Client: The target is a dihydrolipoamide acyltransferase from Actinomycetota, possibly just one domain of it: MGTSDPPIDVRIPHSGLVEEAVVLEWLVDDGQVVEAGVRLVVIELEKINLEIESPASGRIVILVPASDTEVVVGTTIAQIYA

The starting design is an antibody Fv, with its heavy chain (HC) and light chain (LC) each numbered sequentially: VH: DVQLQESGPSLVKPSQTLSLTCSVTGDSVSLAAWSWIRKFPGNRLEYMGYVLSSGRTDYNPSLKSRISITRDTSKNQYYLDLNSVTTEDTATYYCANYLLTYWGQGTLVTVSA VL: DIVLTQSPATLSVTPGNSVSLSCRASQSVSTRLHWYQQKSHESPRLLIKAAKTAESGIPSRFSGSGSGTDFTLSINSVETEDFGMYFCQQSYSSLRTFGGGTKLEIK

Here is the predicted structure of the unmutated complex.
Amino acid sequence: MGTSDPPIDVRIPHSGLVEEAVVLEWLVDDGQVVEAGVRLVVIELEKINLEIESPASGRIVILVPASDTEVVVGTTIAQIYA
Amino acid sequence: DVQLQESGPSLVKPSQTLSLTCSVTGDSVSLAAWSWIRKFPGNRLEYMGYVLSSGRTDYNPSLKSRISITRDTSKNQYYLDLNSVTTEDTATYYCANYLLTYWGQGTLVTVSA
Amino acid sequence: DIVLTQSPATLSVTPGNSVSLSCRASQSVSTRLHWYQQKSHESPRLLIKAAKTAESGIPSRFSGSGSGTDFTLSINSVETEDFGMYFCQQSYSSLRTFGGGTKLEIK
Repeated sequence: MGTSDPPIDVRIPHSGLVEEAVVLEWLVDDGQVVEAGVRLVVIELEKINLEIESPASGRIVILVPASDTEVVVGTTIAQIYA
Repeated sequence: DVQLQESGPSLVKPSQTLSLTCSVTGDSVSLAAWSWIRKFPGNRLEYMGYVLSSGRTDYNPSLKSRISITRDTSKNQYYLDLNSVTTEDTATYYCANYLLTYWGQGTLVTVSA
Repeated sequence: DIVLTQSPATLSVTPGNSVSLSCRASQSVSTRLHWYQQKSHESPRLLIKAAKTAESGIPSRFSGSGSGTDFTLSINSVETEDFGMYFCQQSYSSLRTFGGGTKLEIK
């Protein structure tokens, strides 16, 4: 019997007219229990590196692995399950 | 505003363990990823290793089993331990965040008999 | 590991003139190459991130270019406060490496 709450999406943020980002490196492990505010991942957006913070506490499920491949802005790259 | 400050001994004898502390303010050590870097005499910089938000570490192969990076979340500090030092480990040691955008002021450690 | 070779090792310049500093990587690092300035008794200061994006607060006379293996830091109209060491650093590998540095000094 797992949790009934829907997961919280971790998304690549929108930034101006930029349509694509790169997921550079995950700073946490897939399946790890994380706290809200933890830096989860480094992304490249608008040619700068940004760290994305967890919006919630819970178990992370990573959906988009780090690679050199561009990913559309707004894509859900992980989910947090309470 | 994130601030980092190194502390520890300025003189260490060969074969001993060099132990340094990085104290962090303006951010939470447990919520982020952190680095150690050193600068040798002659201005060569060497990235020593990191600890990720997960607690996972990875180290420069040149340092292999001699290095350990650990954290103490209750003190908001992270640490460098370098075993079996020689005079070649004499350097200025810096702590920094993972993206290397915030650096401590550096602390000179001399390894000498 | 990825070796970064900087040239020249020393660059002497009269204030007001422009200079270019070179960084060459032993393999492609894409655009994941960064430039730092370090003055005596200070910690490194990030100038340019991701090959060409200036860090906030960096004077516009600093600019970066390149991708893959060949990168350049340009300083237009060098000012006296610009003298010091310049390092490139790659983040293509999580175990980063630095170039050997270029010393910018007054002619």

How does it sit?

Consultant: The HC loops cover the target's Leu27, Val42 and the stretch from Gly37 to Arg39. The LC lies over target Leu24, Lys47 and Ile48. Salt bridges join HC Asp27 to target Arg39, HC Arg56 to Asp29, and LC Arg32 to Asp68. All structures and effects on binding here are computed, not measured.

Client: One variant combines HC D27W, HC R56N and LC R32K, at those three bridging residues. What happens to binding?

Consultant: It likely drops sharply, and no reliable pose emerges. Two bridging charges are removed and the third is reshaped, but their effects cannot be separated.

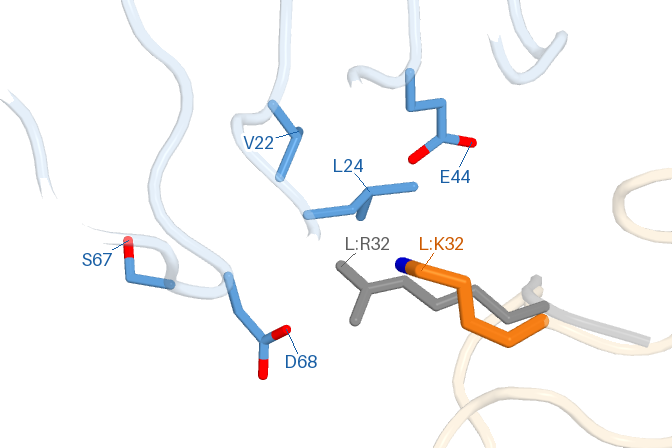
LC R32K, laid onto the earlier pose near target Leu24 and Asp68, with the old side chain gray, the new one orange and target residues blue. Dashes in these pictures mark polar contacts in a single prediction; the text goes by what most predictions agree on, which may be fewer bonds.

Client: Take HC L31A with LC T31E and K49R. HC Leu31 rests on target Gly37 and Val38, LC Thr31 hydrogen-bonds to Glu44, and LC Lys49 lies against Ile48. How does this variant compare with the starting design?

Consultant: Its predicted affinity falls far short, and its placement is uncertain. Alanine offers less packing surface and glutamate might repel target Glu44, though no single change can be blamed.

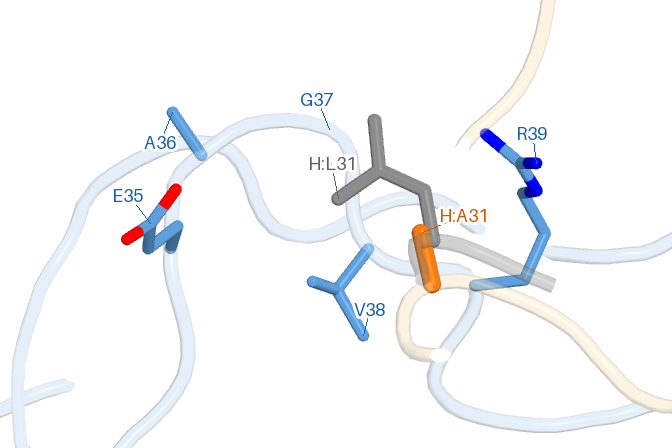
HC L31A beside target Gly37, Val38 and Arg39.

Client: LC Arg32 lies against target Leu24 as well as pairing with Asp68. Would R32L alone be a gain or a loss?

Consultant: A large predicted loss, with no trustworthy pose. Leucine is hydrophobic enough to suit Leu24 but cannot pair with Asp68, which suggests packing alone is insufficient.

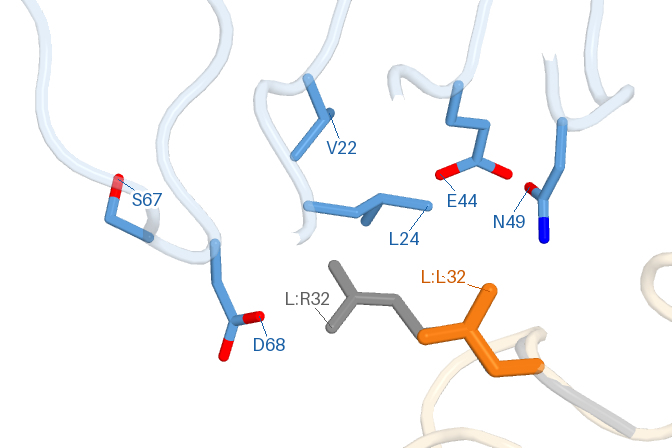
LC R32L, laid onto the earlier pose near target Leu24 and Asp68.

Client: Does HC R56H, replacing the partner of target Asp29, compromise recognition?

Consultant: Yes, recognition is predicted to suffer. His56 keeps no consistent contact with the target, probably because it is shorter and mostly uncharged.

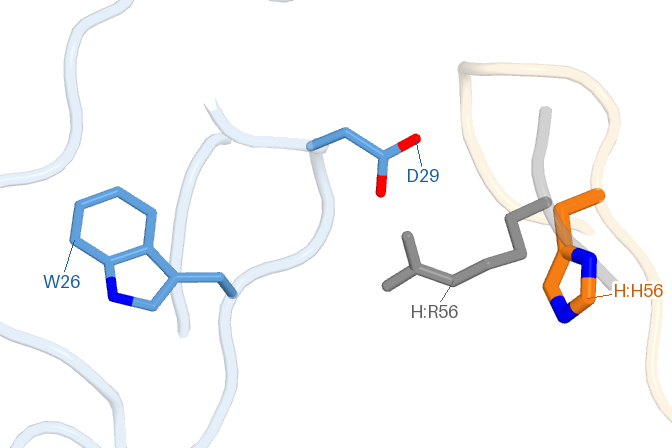
HC R56H near target Trp26 and Asp29.

Client: Back at LC Arg32, with its Leu24 and Asp68 contacts, what does R32A do to binding?

Consultant: It greatly weakens modelled binding and leaves the pose unresolved. Alanine has neither the reach nor the charge, so, as with leucine, the missing salt bridge is a plausible cause.

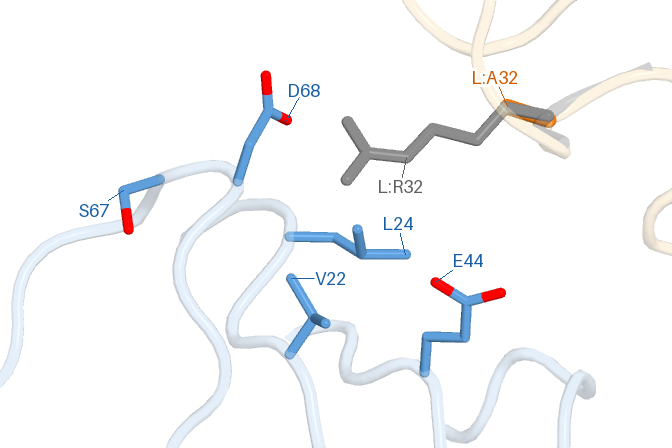
LC R32A, laid onto the earlier pose near target Leu24 and Asp68.

Client: HC Ser54 makes a backbone hydrogen bond with target Leu27 and sits against Val28. Is the S54T variant predicted to bind more strongly?

Consultant: No, it appears to bind more weakly. Thr54 only brushes target Leu27 and Gln32, and HC Leu52 and Ser53 lose their hold on Leu27. The extra methyl group may disturb this closely fitted loop.

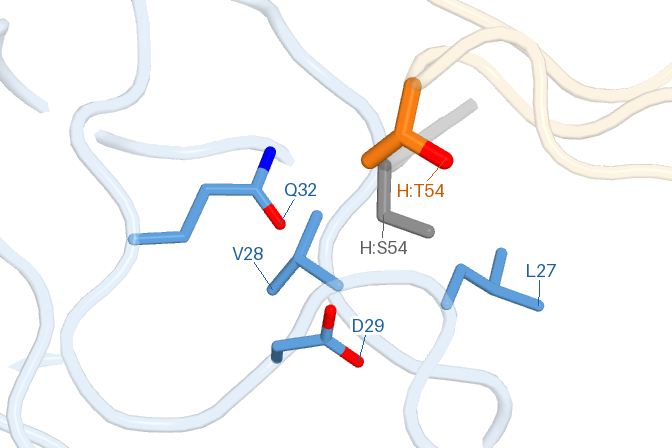
HC S54T near target Leu27, Val28 and Gln32.

Client: HC Ser30 only grazes target Val38. What happens to binding with S30Y?

Consultant: It likely falls steeply. With no dependable pose, the contacts cannot explain why, though there may be no room for a ring.

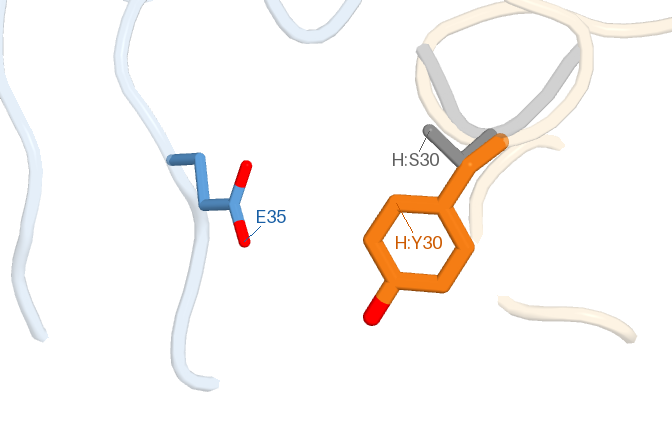
HC S30Y near target Glu35.

Client: LC Lys52 sits close to target Lys47. How does the K52D variant compare with the starting design?

Consultant: It outperforms it in the predictions and becomes the working design. Asp52 forms a salt bridge with Lys47, so the gain plausibly comes from turning repulsion into attraction.

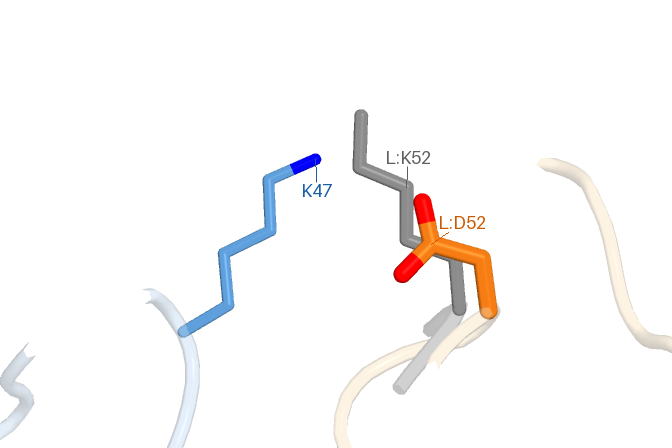
LC K52D beside target Lys47.

Client: HC Tyr98 hydrogen-bonds to target Glu25 and presses against it, Leu27 and Val42. Would Y98V be a gain or a loss?

Consultant: A large loss is predicted. Val98 makes only faint contact with Leu27, the pose moves, and HC Ala32 and Ser53 lose contacts with target Arg39 and Leu27, respectively. Valine is probably too small for this hydrophobic patch, and it has no hydroxyl for Glu25.

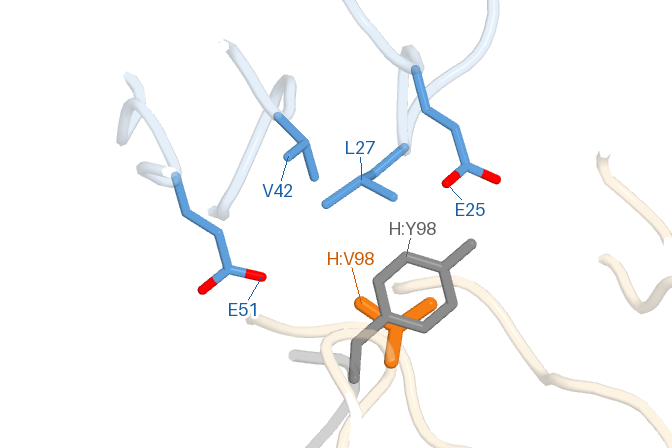
HC Y98V among target Glu25, Leu27 and Val42.

Client: LC Ala50 rests against target Lys47. Does A50Y compromise recognition?

Consultant: No, predicted recognition improves, and Tyr50 joins Asp52 in the working design. Its ring lies on target Leu24, Val42 and Asn49, and its hydroxyl can supply the new hydrogen bond to Glu25. That combination probably explains the gain, although the pose also changes. HC Ser53 and Ser54 now engage target Gln32 and HC Leu99 reaches Leu27, while HC Leu52's packing and Ser53's backbone bond with Leu27 disappear, as does HC Ala32's packing on Arg39.

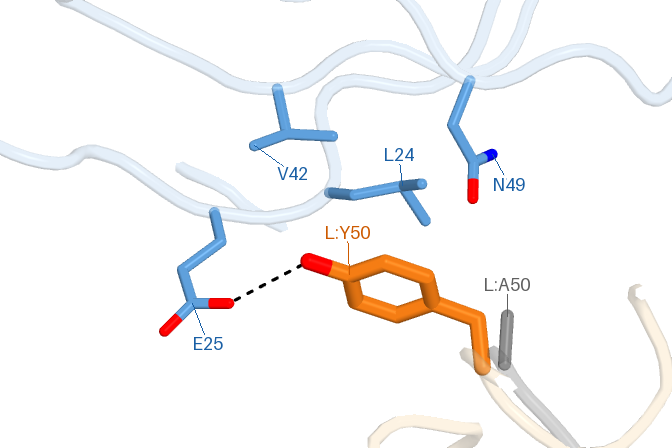
LC A50Y among target Leu24, Glu25, Val42 and Asn49, with the old binder laid onto the new pose.

Client: Consider HC A32S and T101E with LC S94K. HC Ala32 now just skims target Arg39, and neither HC Thr101 nor LC Ser94 has a lasting contact. What does this do to binding?

Consultant: It strengthens predicted binding, so all three enter the working design. LC Lys94 hydrogen-bonds to the backbone of target Trp26, and HC Ser32 still only skims Arg39. HC Glu101 lands near the like-charged target Glu51, which HC Leu99 stops touching, while LC Asp52 no longer sits close to Glu44. The lysine's bond may help, but no change can be credited individually.

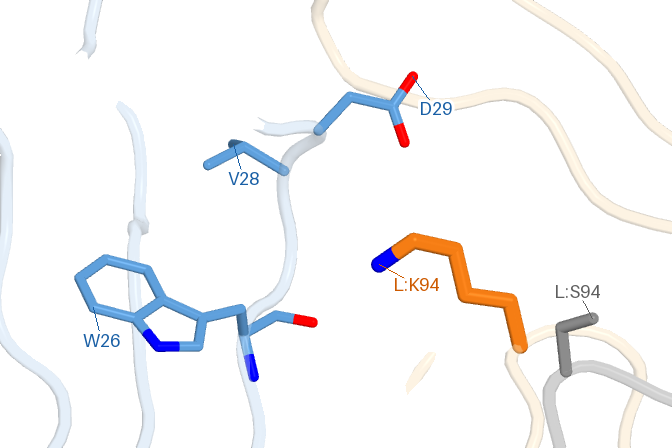
LC S94K near target Trp26, Val28 and Asp29.

Client: LC Arg32 now hydrogen-bonds to the backbone of target Val23, Leu24 and Ser67, besides its packing and its Asp68 bridge. Is the R32N variant predicted to bind more strongly?

Consultant: No, it appears to bind far more weakly, without a credible pose. Asparagine can donate hydrogen bonds but is short and neutral. Together with the other replacements, this suggests the site needs arginine's length and broad, charged tip.

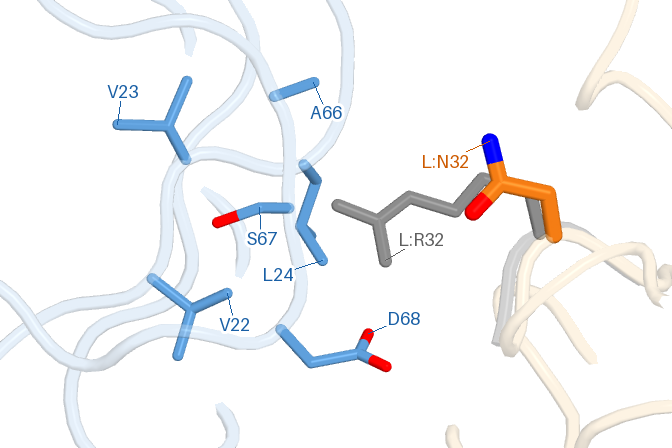
LC R32N, laid onto the earlier pose near target Val23, Leu24, Ser67 and Asp68.

Client: LC Asp52 pairs with target Lys47. What happens to binding if D52K restores the lysine?

Consultant: It likely stays put, and the working design keeps Asp52. Lys52 now bridges to target Glu44, and HC Ser32 gains a hydrogen bond to Arg39. In the shifted pose, either charge seems able to find a partner, which may explain why the earlier advantage of aspartate fades.

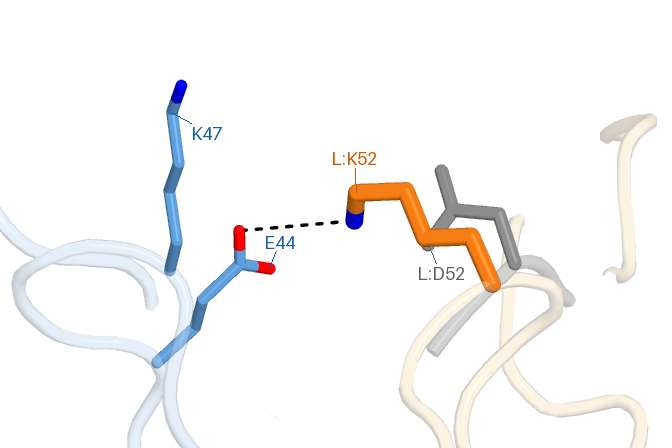
LC D52K near target Glu44 and Lys47.

Client: How does LC D52Q, a neutral replacement for that partner of Lys47, compare with the working design?

Consultant: It matches it closely in predicted affinity, and Asp52 stays. Gln52 makes only a glancing contact with target Glu44, so a salt bridge here now seems dispensable.

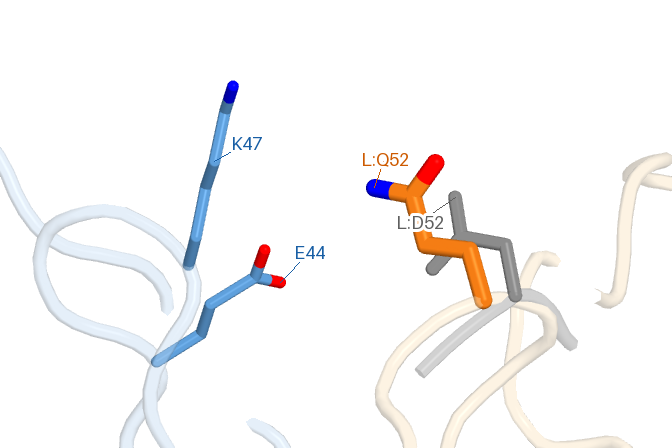
LC D52Q near target Glu44 and Lys47.

Client: Suppose HC L31V and A33N accompany LC D52K. HC Leu31 touches target Val38 and makes a backbone bond with Arg39, HC Ala33 grazes Leu27, and LC Asp52 pairs with Lys47. A gain or a loss?

Consultant: A large predicted loss. HC Val31 keeps the leucine's contacts and adds Gly37, HC Asn33 bonds to Leu27's backbone, LC Lys52 pairs with Glu44, and HC Ser32 bonds to Arg39. However, HC Arg56 loses its packing on Asp29, and LC Ser91 its hydrogen bond to Glu25. Since D52K alone changes little, suspicion falls on the HC changes, but the contacts do not clearly explain so large a drop.

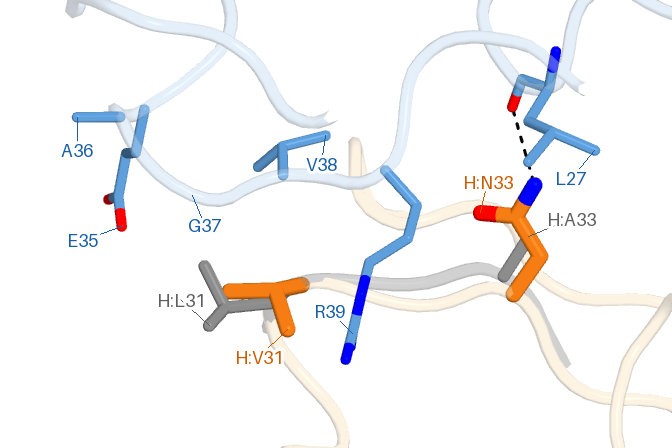
HC L31V and A33N near target Leu27, Gly37, Val38 and Arg39.

Client: Which design is best overall?

Consultant: The one carrying HC A32S and T101E with LC A50Y, K52D and S94K. It is predicted to bind far better than the start, with a confidently modelled interface: VH: DVQLQESGPSLVKPSQTLSLTCSVTGDSVSLSAWSWIRKFPGNRLEYMGYVLSSGRTDYNPSLKSRISITRDTSKNQYYLDLNSVTTEDTATYYCANYLLEYWGQGTLVTVSA VL: DIVLTQSPATLSVTPGNSVSLSCRASQSVSTRLHWYQQKSHESPRLLIKYADTAESGIPSRFSGSGSGTDFTLSINSVETEDFGMYFCQQSYSKLRTFGGGTKLEIK

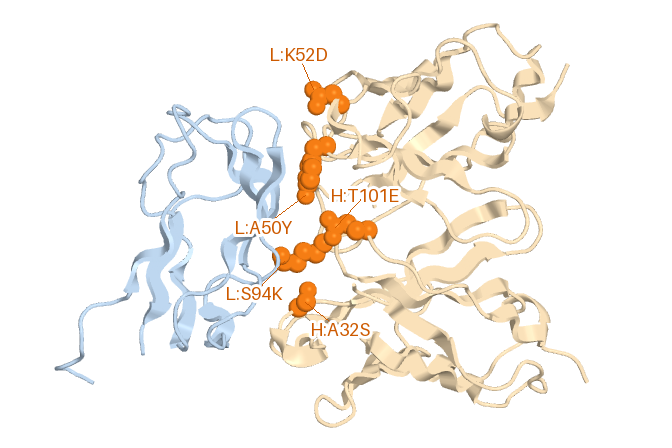
The whole final complex, target pale blue and binder pale orange, with side chains that differ from the start as orange spheres.

Client: What does this target want from a binder?

Consultant: The predictions favor long, positive side chains at its acidic residues, above all LC Arg32 at target Asp68 and the nearby backbone, and also HC Arg56 at Asp29. They favor aromatic bulk on its hydrophobic patch, with HC Tyr98 on Leu27 and LC Tyr50 on Leu24 and Val42. LC Tyr50, Ser91 and Arg96 all offer polar partners to target Glu25. HC Asp27 and Leu31 hold target Arg39 and Val38, though neither is changed in isolation.

LC position 52 tolerates acidic, basic or neutral polar side chains in the final pose, provided, it seems, that a lysine there has Glu44 to pair with. The predictions disfavor replacing LC Arg32 or HC Arg56 with shorter, uncharged residues, shrinking HC Tyr98, and enlarging the small serines at HC positions 30 and 54.